An antibody Fv against a bacterial MoaD/ThiS family protein

The target is a bacterial protein of the MoaD/ThiS family, whose members typically act as small sulfur carriers.

Target sequence: MKVKVKFFATFRELFGGEAKEVELGSGSNIQDLLNLLCDSRQRRQEIFDRSGKLRPYIKILKNGRDIKFLEGVRIELEGEPIQFLGGIHAKLADGDMVAIFPPVGGG

Starting Fv: VH: EVQLQESGPSLVKPSQTLSLTCSVTGDSISSGDLSWIRKFPGNKLEYMGYIFANGYTKYHPSLKSRISITRDTSKNQYYLQLNSVTTEDTATYYCASDIGEVWGAGTTVTVSS VL: DIVLTQSPATLSVTPGDSVSLSCRASQSVNNYFHWYQQKSHESPRLLIKYATTRESGIPSRFSGSGSGTDFTLSINSVETEDFGMYFCQQDHNLEVTFGGGTKLEIK

Predicted structure:
Amino acid sequence: MKVKVKFFATFRELFGGEAKEVELGSGSNIQDLLNLLCDSRQRRQEIFDRSGKLRPYIKILKNGRDIKFLEGVRIELEGEPIQFLGGIHAKLADGDMVAIFPPVGGG
Amino acid sequence: EVQLQESGPSLVKPSQTLSLTCSVTGDSISSGDLSWIRKFPGNKLEYMGYIFANGYTKYHPSLKSRISITRDTSKNQYYLQLNSVTTEDTATYYCASDIGEVWGAGTTVTVSS
Amino acid sequence: DIVLTQSPATLSVTPGDSVSLSCRASQSVNNYFHWYQQKSHESPRLLIKYATTRESGIPSRFSGSGSGTDFTLSINSVETEDFGMYFCQQDHNLEVTFGGGTKLEIK
Repeated sequence: MKVKVKFFATFRELFGGEAKEVELGSGSNIQDLLNLLCDSRQRRQEIFDRSGKLRPYIKILKNGRDIKFLEGVRIELEGEPIQFLGGIHAKLADGDMVAIFPPVGGG
Repeated sequence: EVQLQESGPSLVKPSQTLSLTCSVTGDSISSGDLSWIRKFPGNKLEYMGYIFANGYTKYHPSLKSRISITRDTSKNQYYLQLNSVTTEDTATYYCASDIGEVWGAGTTVTVSS
Repeated sequence: DIVLTQSPATLSVTPGDSVSLSCRASQSVNNYFHWYQQKSHESPRLLIKYATTRESGIPSRFSGSGSGTDFTLSINSVETEDFGMYFCQQDHNLEVTFGGGTKLEIK
């Protein structure tokens, strides 16, 4: 499957441009995308902490929706509870758009 | 303190698979990567690849078809597998943390019939 | 690949001399650049990280300078335990590479 990634602010320079099309295996999630994108020490340090978790205050939107809120919301569909499916584990589909923003704040 | 130690065979025959273990003792690795590096006769260093704290691996392109780096976090061990070895794979093999704050002692592997 | 070219290949000095070892990158690596020492029968040891930052426990006679493409390791007043191999490394781009090394030997 193919997803389009947009980079903002300082991440444009970090990732070498404002947009990139990325090919992923079927069933891939946001973490899989980030791993593929962060193929240098500089990129890994900017995106992940030392334990391999997404650094706080990085903002990631999937099709315009912040993945953080997907993690924090328990979703029921058709009356059945479903697991929390969000955050860095949110699934991607062919044609998805992912926007990645650096931390906001004083600089 | 963190200590790294490589272990495995010192002699491997051509066409076989080289399998090495990096054992971590003392504290756990606190940095992001565990890397495998080898030194050839003649003091040339080659970065083979790494495994990141989240399990992602990246390999040197010349080795990509025959290398595998894995880990067992419950044993605090990391593994290197190199398939289809030739005499050109004769080297001293090291594991190292992140940017090389800690290196293992190294293990010399000879590939010979 | 980013090629790192170390010069000179061999440097013969008397203890007490001050020396500089050079490493040139074929393209910018910013400050994602490190220096290692390897004495005979020992593992490599990190000396300088991120071009200029001395690793804990490394004597103050070692210093690193440079950014981008031109990097220098300086040893002020060489001591007898300093003889051995010195390697530069970059980890800025997709592939980590080492320089060919400089041998520091007694005159």

Numbering runs sequentially along each chain. The site spans target residues Gln31 to Gly52, a polar stretch of helix and loop that includes Arg41, Arg44 and Arg50. Every complex here is a model, and every binding outcome is a prediction drawn from it. Each round is compared with the reference, the best design up to that point.

Round 1. Heavy N54L/D98W/I99D is expected to be a much weaker binder. In the starting design, heavy Asn54 hydrogen-bonds to target Asn35, while heavy Asp98 and Ile99 meet target Arg41 through a backbone hydrogen bond and packing, respectively. The variant cannot be placed reliably, and the three effects cannot be separated.

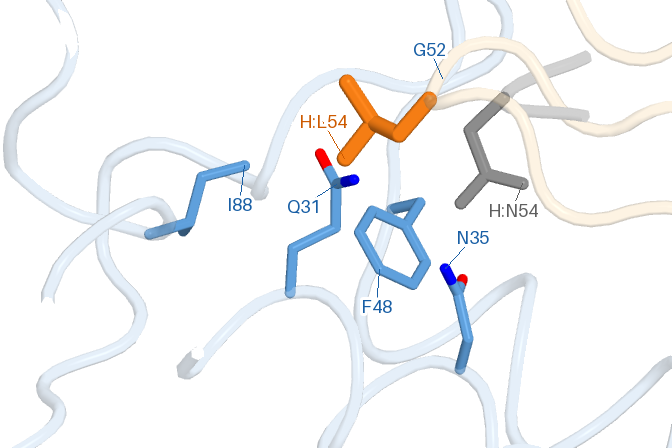
Heavy N54L near target Asn35, Phe48 and Gly52, with the old side chain gray, the new one orange and target residues blue. These views use one predicted model apiece and draw its polar contacts as dashes; the text follows the consensus of the predictions, so the two can differ.

Round 2. With heavy F52Y, we expect a weaker binder. Heavy Phe52, in CDR-H2, rests against target Arg44, Phe48 and Gly52. Tyrosine's hydroxyl may be hard to accommodate there, although the model is too uncertain to show why.

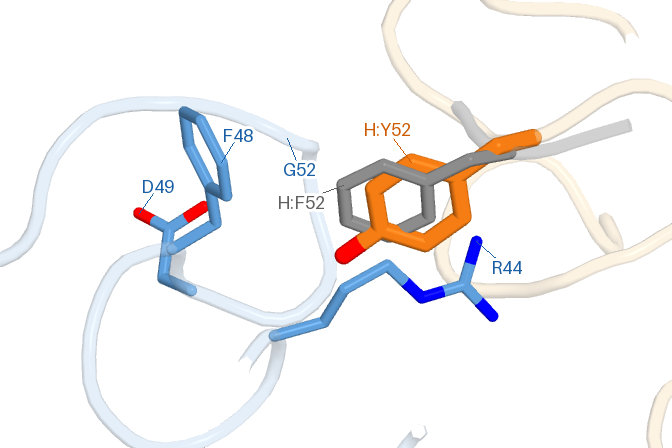
Heavy F52Y with target Arg44, Phe48, Asp49 and Gly52.

Round 3. Heavy G32V is also expected to bind more weakly. Heavy Gly32, in CDR-H1, only grazes target Arg50, and the variant has no dependable placement. A branched side chain may restrict a loop that needs glycine's freedom.

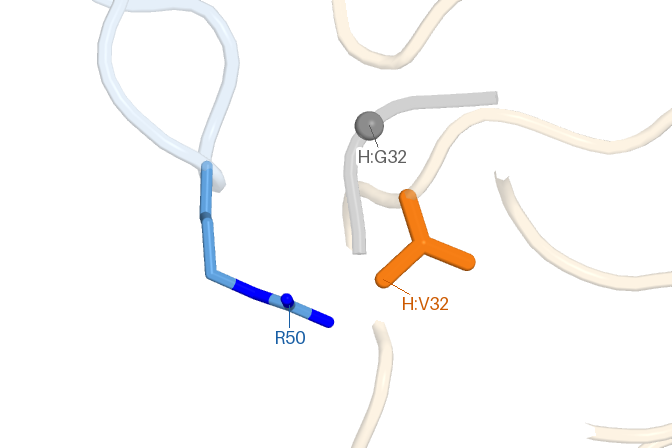
Heavy G32V beside target Arg50.

Round 4. Light F33L leaves predicted binding about the same. Neither side chain at this CDR-L1 position makes lasting contact with the target, and the starting design remains the reference.

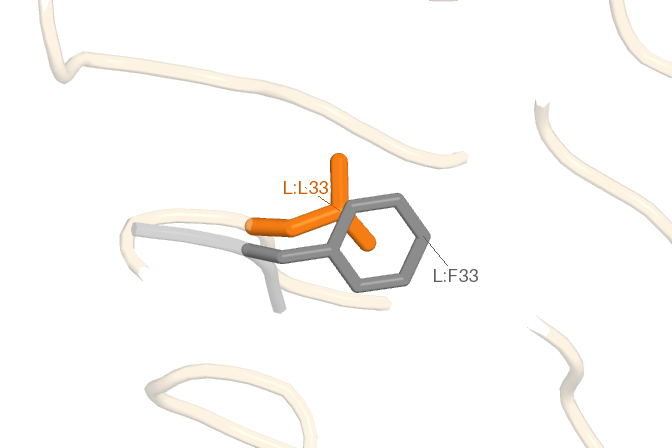
Light F33L, with no target residue close enough to draw.

Round 5. Heavy Y50F gives what is expected to be a much stronger binder, and becomes the reference. Heavy Tyr50 packs against target Arg44 and hydrogen-bonds to it, whereas phenylalanine only brushes it. Heavy Asp98 and Ile99 give up their original contacts with target Arg41, but light Tyr32 now packs against that arginine and hydrogen-bonds to target Gln45, and light His92 pairs its backbone with that of Arg41. Removing the hydroxyl seems to let the Fv settle into a better overall fit.

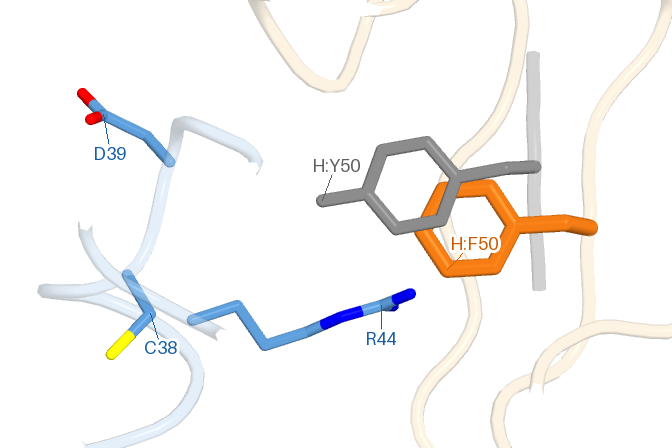
Heavy Y50F with target Cys38, Asp39 and Arg44.

Round 6. Light N30E/Y32D/L94D is expected to bind about as well as the reference, and is not kept. Light Asp94 adds a salt bridge to target Arg44 and a hydrogen bond to the target Ser40 backbone, but light Glu30 and Asp32 disengage, losing the tyrosine's hold on target Arg41, Gln42 and Gln45. Heavy Phe50, Asp98 and Ile99 pick up contacts with target Arg44 or Arg41, while target Arg50 loses its packing with heavy Ser31, backbone hydrogen bond with heavy Gly32 and salt bridge with heavy Asp98. Gains and losses plausibly cancel.

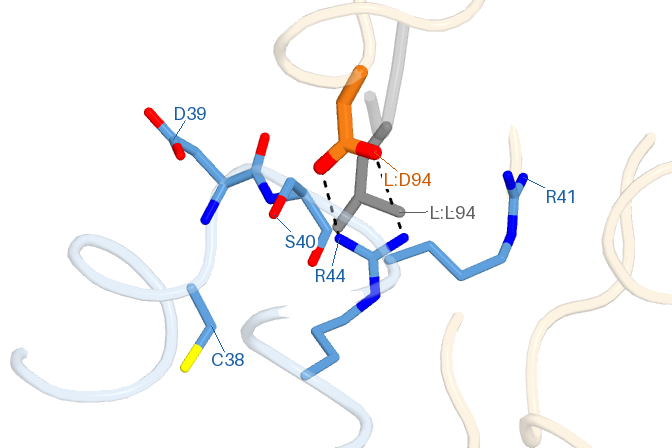
Light L94D among target Asp39, Ser40, Arg41 and Arg44.

Round 7. Heavy F52Y/D98E with light L94A is expected to be a far weaker binder. The replacements alter the ring against target Phe48, lengthen the acid paired with target Arg50, and trim the leucine lying along target Asp39 to Arg41. No trustworthy complex emerges to show which matters most.

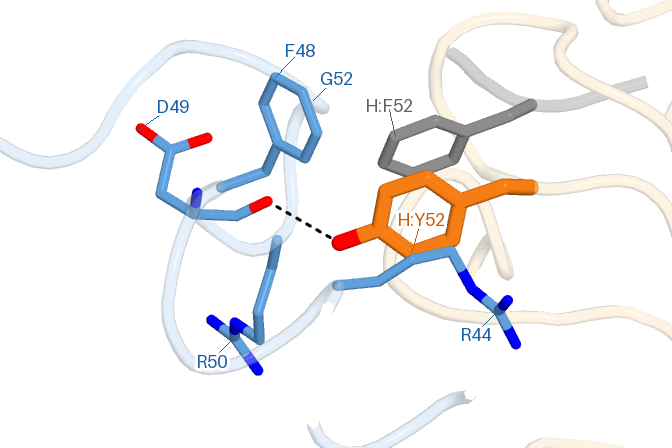
Heavy F52Y with target Arg44, Phe48, Asp49, Arg50 and Gly52.

Round 8. For heavy S30T/D33E/F52Y, the prediction is again a much weaker binder. Heavy Ser30 only skims target Ser51, but heavy Asp33 forms salt bridges with target Arg41 and Arg44. Glutamate keeps the charge and may overreach, though the binding geometry is unresolved and F52Y confounds the comparison.

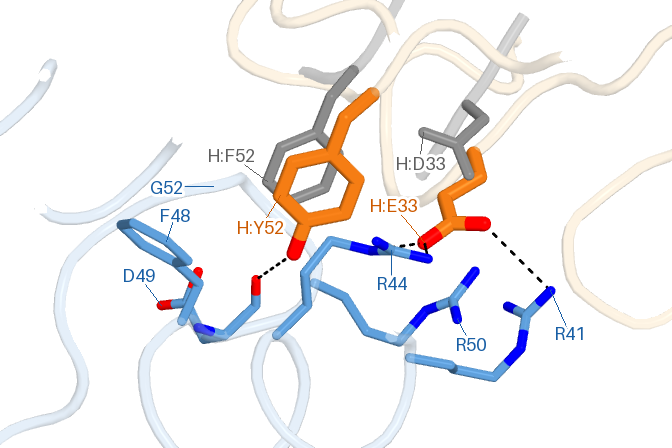
Heavy F52Y and D33E near target Arg41, Arg44 and Phe48.

Round 9. Heavy S31K/G32P with light N93Y should, by prediction, be a much weaker binder. Heavy Lys31 scarcely reaches target Arg50, against which serine packed, and heavy Pro32 loses glycine's backbone hydrogen bond to it. Like charges and proline's lack of an amide hydrogen could both contribute. Light position 93 stays peripheral, while other contacts with target Arg41, Gln45 and Gly52 lapse.

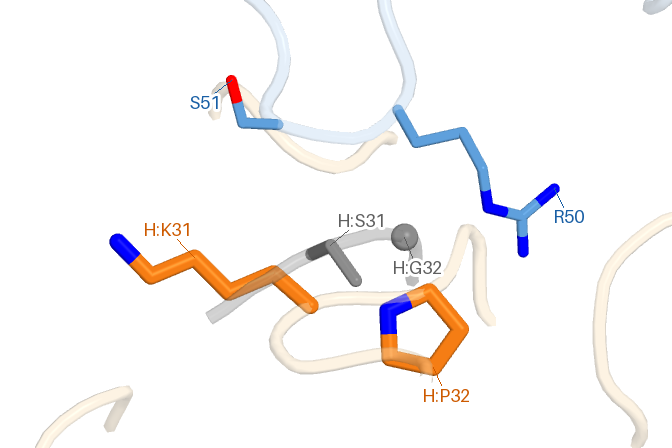
Heavy S31K and G32P beside target Arg50 and Ser51.

Round 10. Heavy D33Q alone is expected to make a far weaker binder. Neutral glutamine cannot reproduce aspartate's salt bridges to target Arg41 and Arg44. The variant finds no convincing orientation, suggesting that this acid anchors the interface.

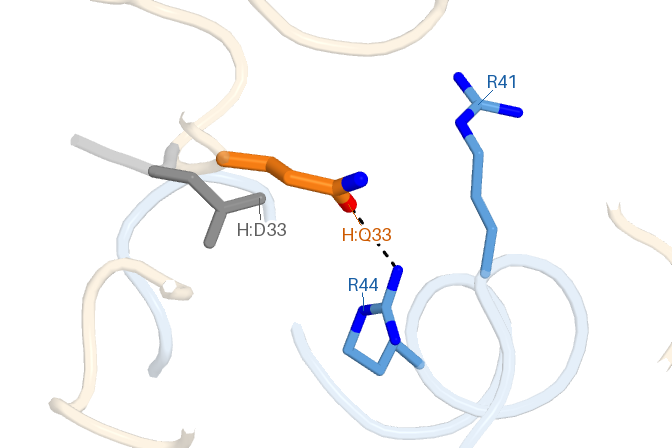
Heavy D33Q with target Arg41 and Arg44.

Round 11. Heavy S31A/F52Y with light D91S is likewise expected to be much weaker. Light Asp91, in CDR-L3, forms a salt bridge with target Arg41 that serine cannot supply. That is a plausible cost, but the heavy replacements also alter contacts around target Arg50 and Phe48, and the modeled arrangement is unreliable.

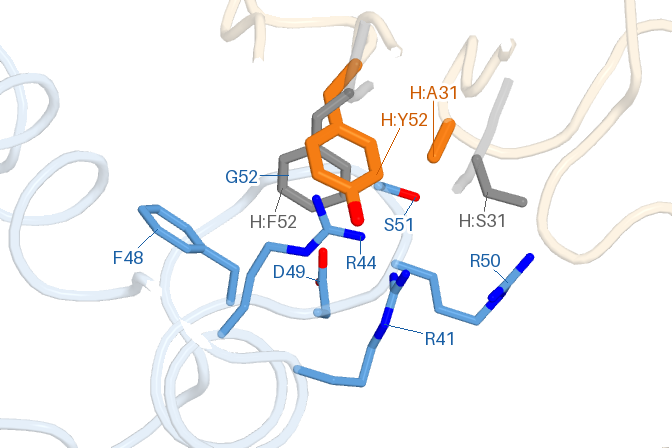
Heavy F52Y and S31A near target Arg44, Phe48 and Arg50, with the variant laid onto the earlier design's pose.

Round 12. From heavy N54F with light N30K/H92V, we expect a much weaker binder. Phenylalanine cannot make heavy Asn54's hydrogen bond to target Asn35. Light Asn30 is marginal to target Gln42, and light His92 holds target Arg41 through its backbone. Without a credible complex, the cause stays open.

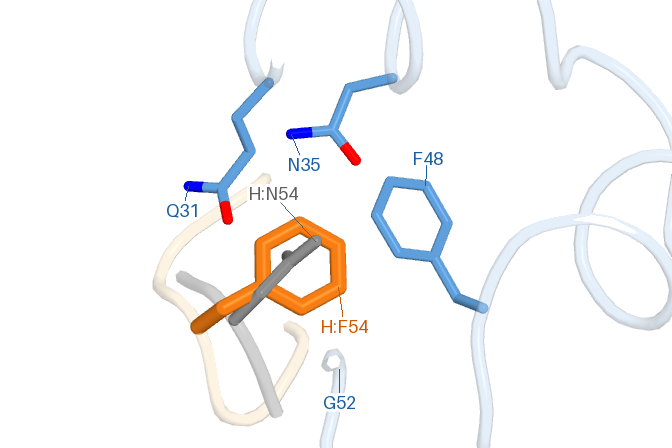
Heavy N54F near target Asn35, Phe48 and Gly52, with the variant laid onto the earlier design's pose.

Round 13. Heavy S30T/S31H with light N93I is expected to be a stronger binder, and all three replacements enter the reference. Heavy His31 keeps serine's packing against target Arg50 and adds a hydrogen bond, while light Leu94 gains packing against target Arg44. Heavy Thr30 and light Ile93 stay at the margins. The histidine offers a plausible explanation, but is not tested alone.

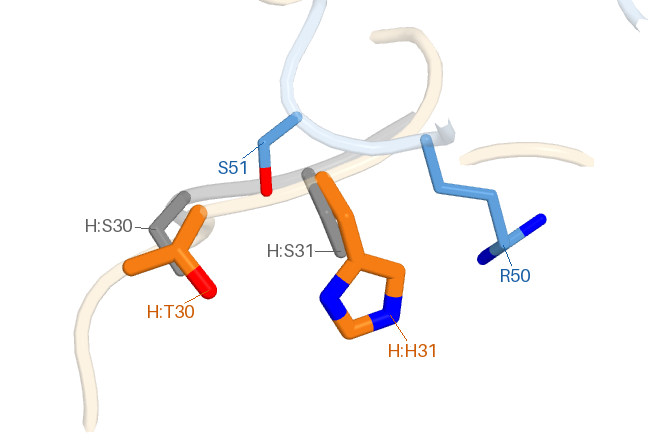
Heavy S31H and S30T beside target Arg50 and Ser51.

Round 14. Heavy D33Q, made on this reference, is again expected to be a much weaker binder. The charge that pairs with target Arg41 and Arg44 is gone and the docking is uncertain. The recent gains apparently cannot compensate.

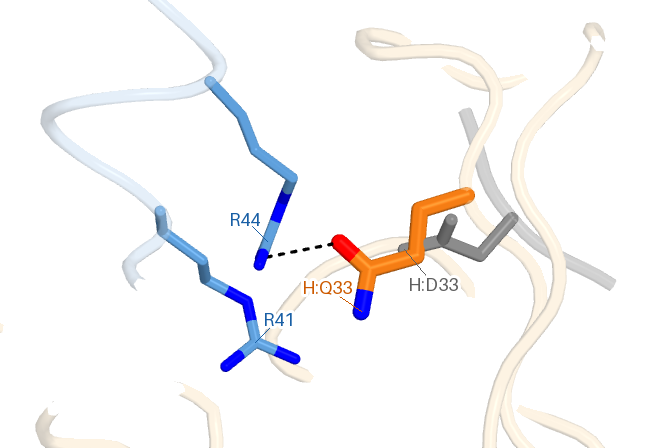
Heavy D33Q next to target Arg41 and Arg44.

Round 15. Heavy D33Q/L34W/F50Y yields a far weaker predicted binder. Heavy Gln33 offers only a hydrogen bond to target Arg44 in place of the salt bridges, heavy Tyr50 recovers its original contacts, and heavy position 34 stays off the target. The heavy Asp98 bridge to target Arg50 disappears, as do light-chain contacts with target Arg44 and Gln45. Neutral hydrogen bonds look like a poor substitute for charge here.

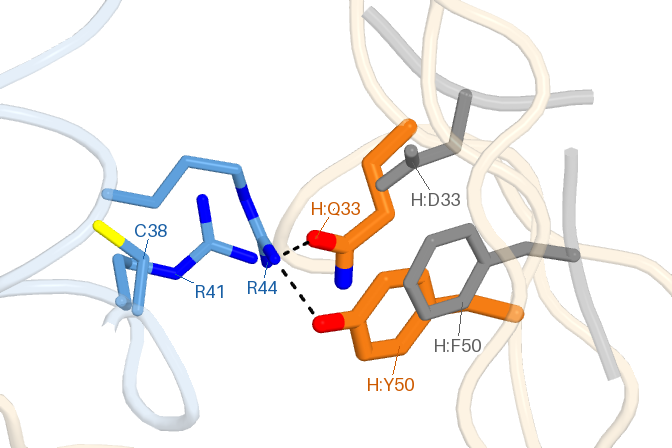
Heavy D33Q and F50Y with target Cys38, Arg41 and Arg44.

Round 16. Light V96S is expected to be a stronger binder and becomes the reference. Neither valine nor serine at this CDR-L3 position steadily touches the target, so the contacts do not explain the gain. An indirect effect on loop shape or chain pairing is possible.

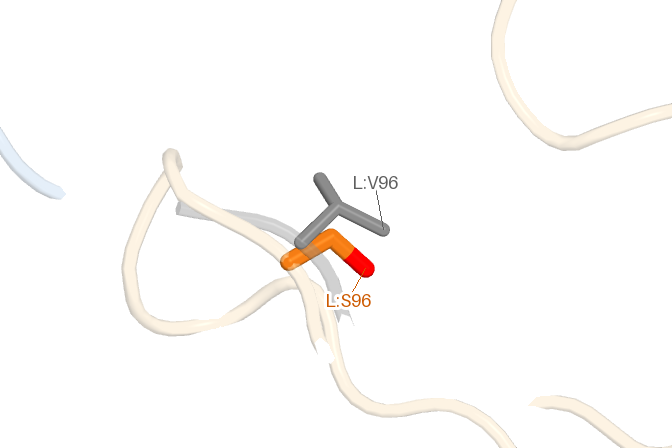
Light V96S, with no target residue near enough to show.

Round 17. With heavy F52Y, the expectation is once more a weaker binder. Tyrosine keeps the packing against target Arg44, Phe48 and Gly52 and adds a hydrogen bond to the target Asp49 backbone, but heavy Asp98 loses its salt bridge to target Arg50. Accommodating the hydroxyl may disturb that loop more than the new bond repays.

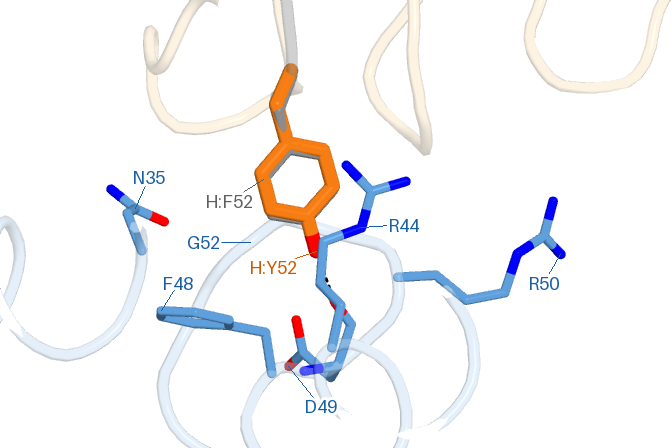
Heavy F52Y among target Arg44, Phe48, Asp49, Arg50 and Gly52.

The best design is that of round 16, carrying heavy S30T/S31H/Y50F and light N93I/V96S. Its interface is modeled with confidence, and it is expected to be a much stronger binder than the start.

Final Fv: VH: EVQLQESGPSLVKPSQTLSLTCSVTGDSITHGDLSWIRKFPGNKLEYMGFIFANGYTKYHPSLKSRISITRDTSKNQYYLQLNSVTTEDTATYYCASDIGEVWGAGTTVTVSS VL: DIVLTQSPATLSVTPGDSVSLSCRASQSVNNYFHWYQQKSHESPRLLIKYATTRESGIPSRFSGSGSGTDFTLSINSVETEDFGMYFCQQDHILESTFGGGTKLEIK

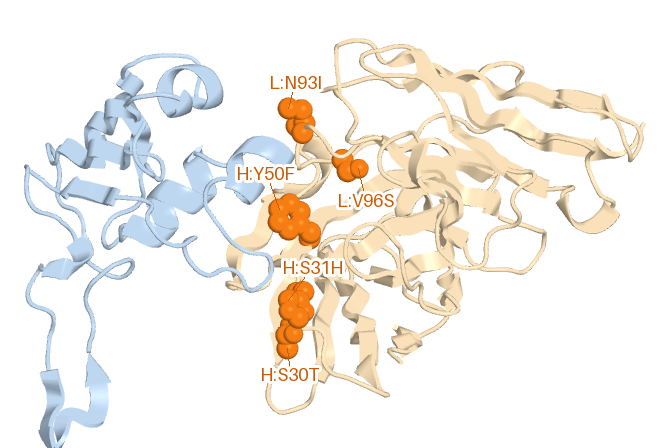
The final complex, with the target pale blue, the binder pale orange and side chains that differ from the start as orange spheres.

The predictions favor a binder that meets the target's arginines with well-placed acids: heavy Asp33 for Arg41 and Arg44, heavy Asp98 for Arg41 and Arg50, and light Asp91 for Arg41. The evidence is clearest for heavy Asp33. They also favor phenylalanine over tyrosine at heavy 50 and 52, flexible glycine at heavy 32 beside target Arg50, and serine over valine at light 96.

Around this core, the favored model has heavy His31 against target Arg50, polar heavy Asn54 and aromatic heavy Tyr56 at target Asn35, light Tyr32 across target Arg41, Gln42 and Gln45, and light Leu94 along the target Asp39 loop. The predictions argue against neutralizing heavy 33, adding bulk at heavy 32, or gaining a local hydrogen bond at the expense of contacts elsewhere.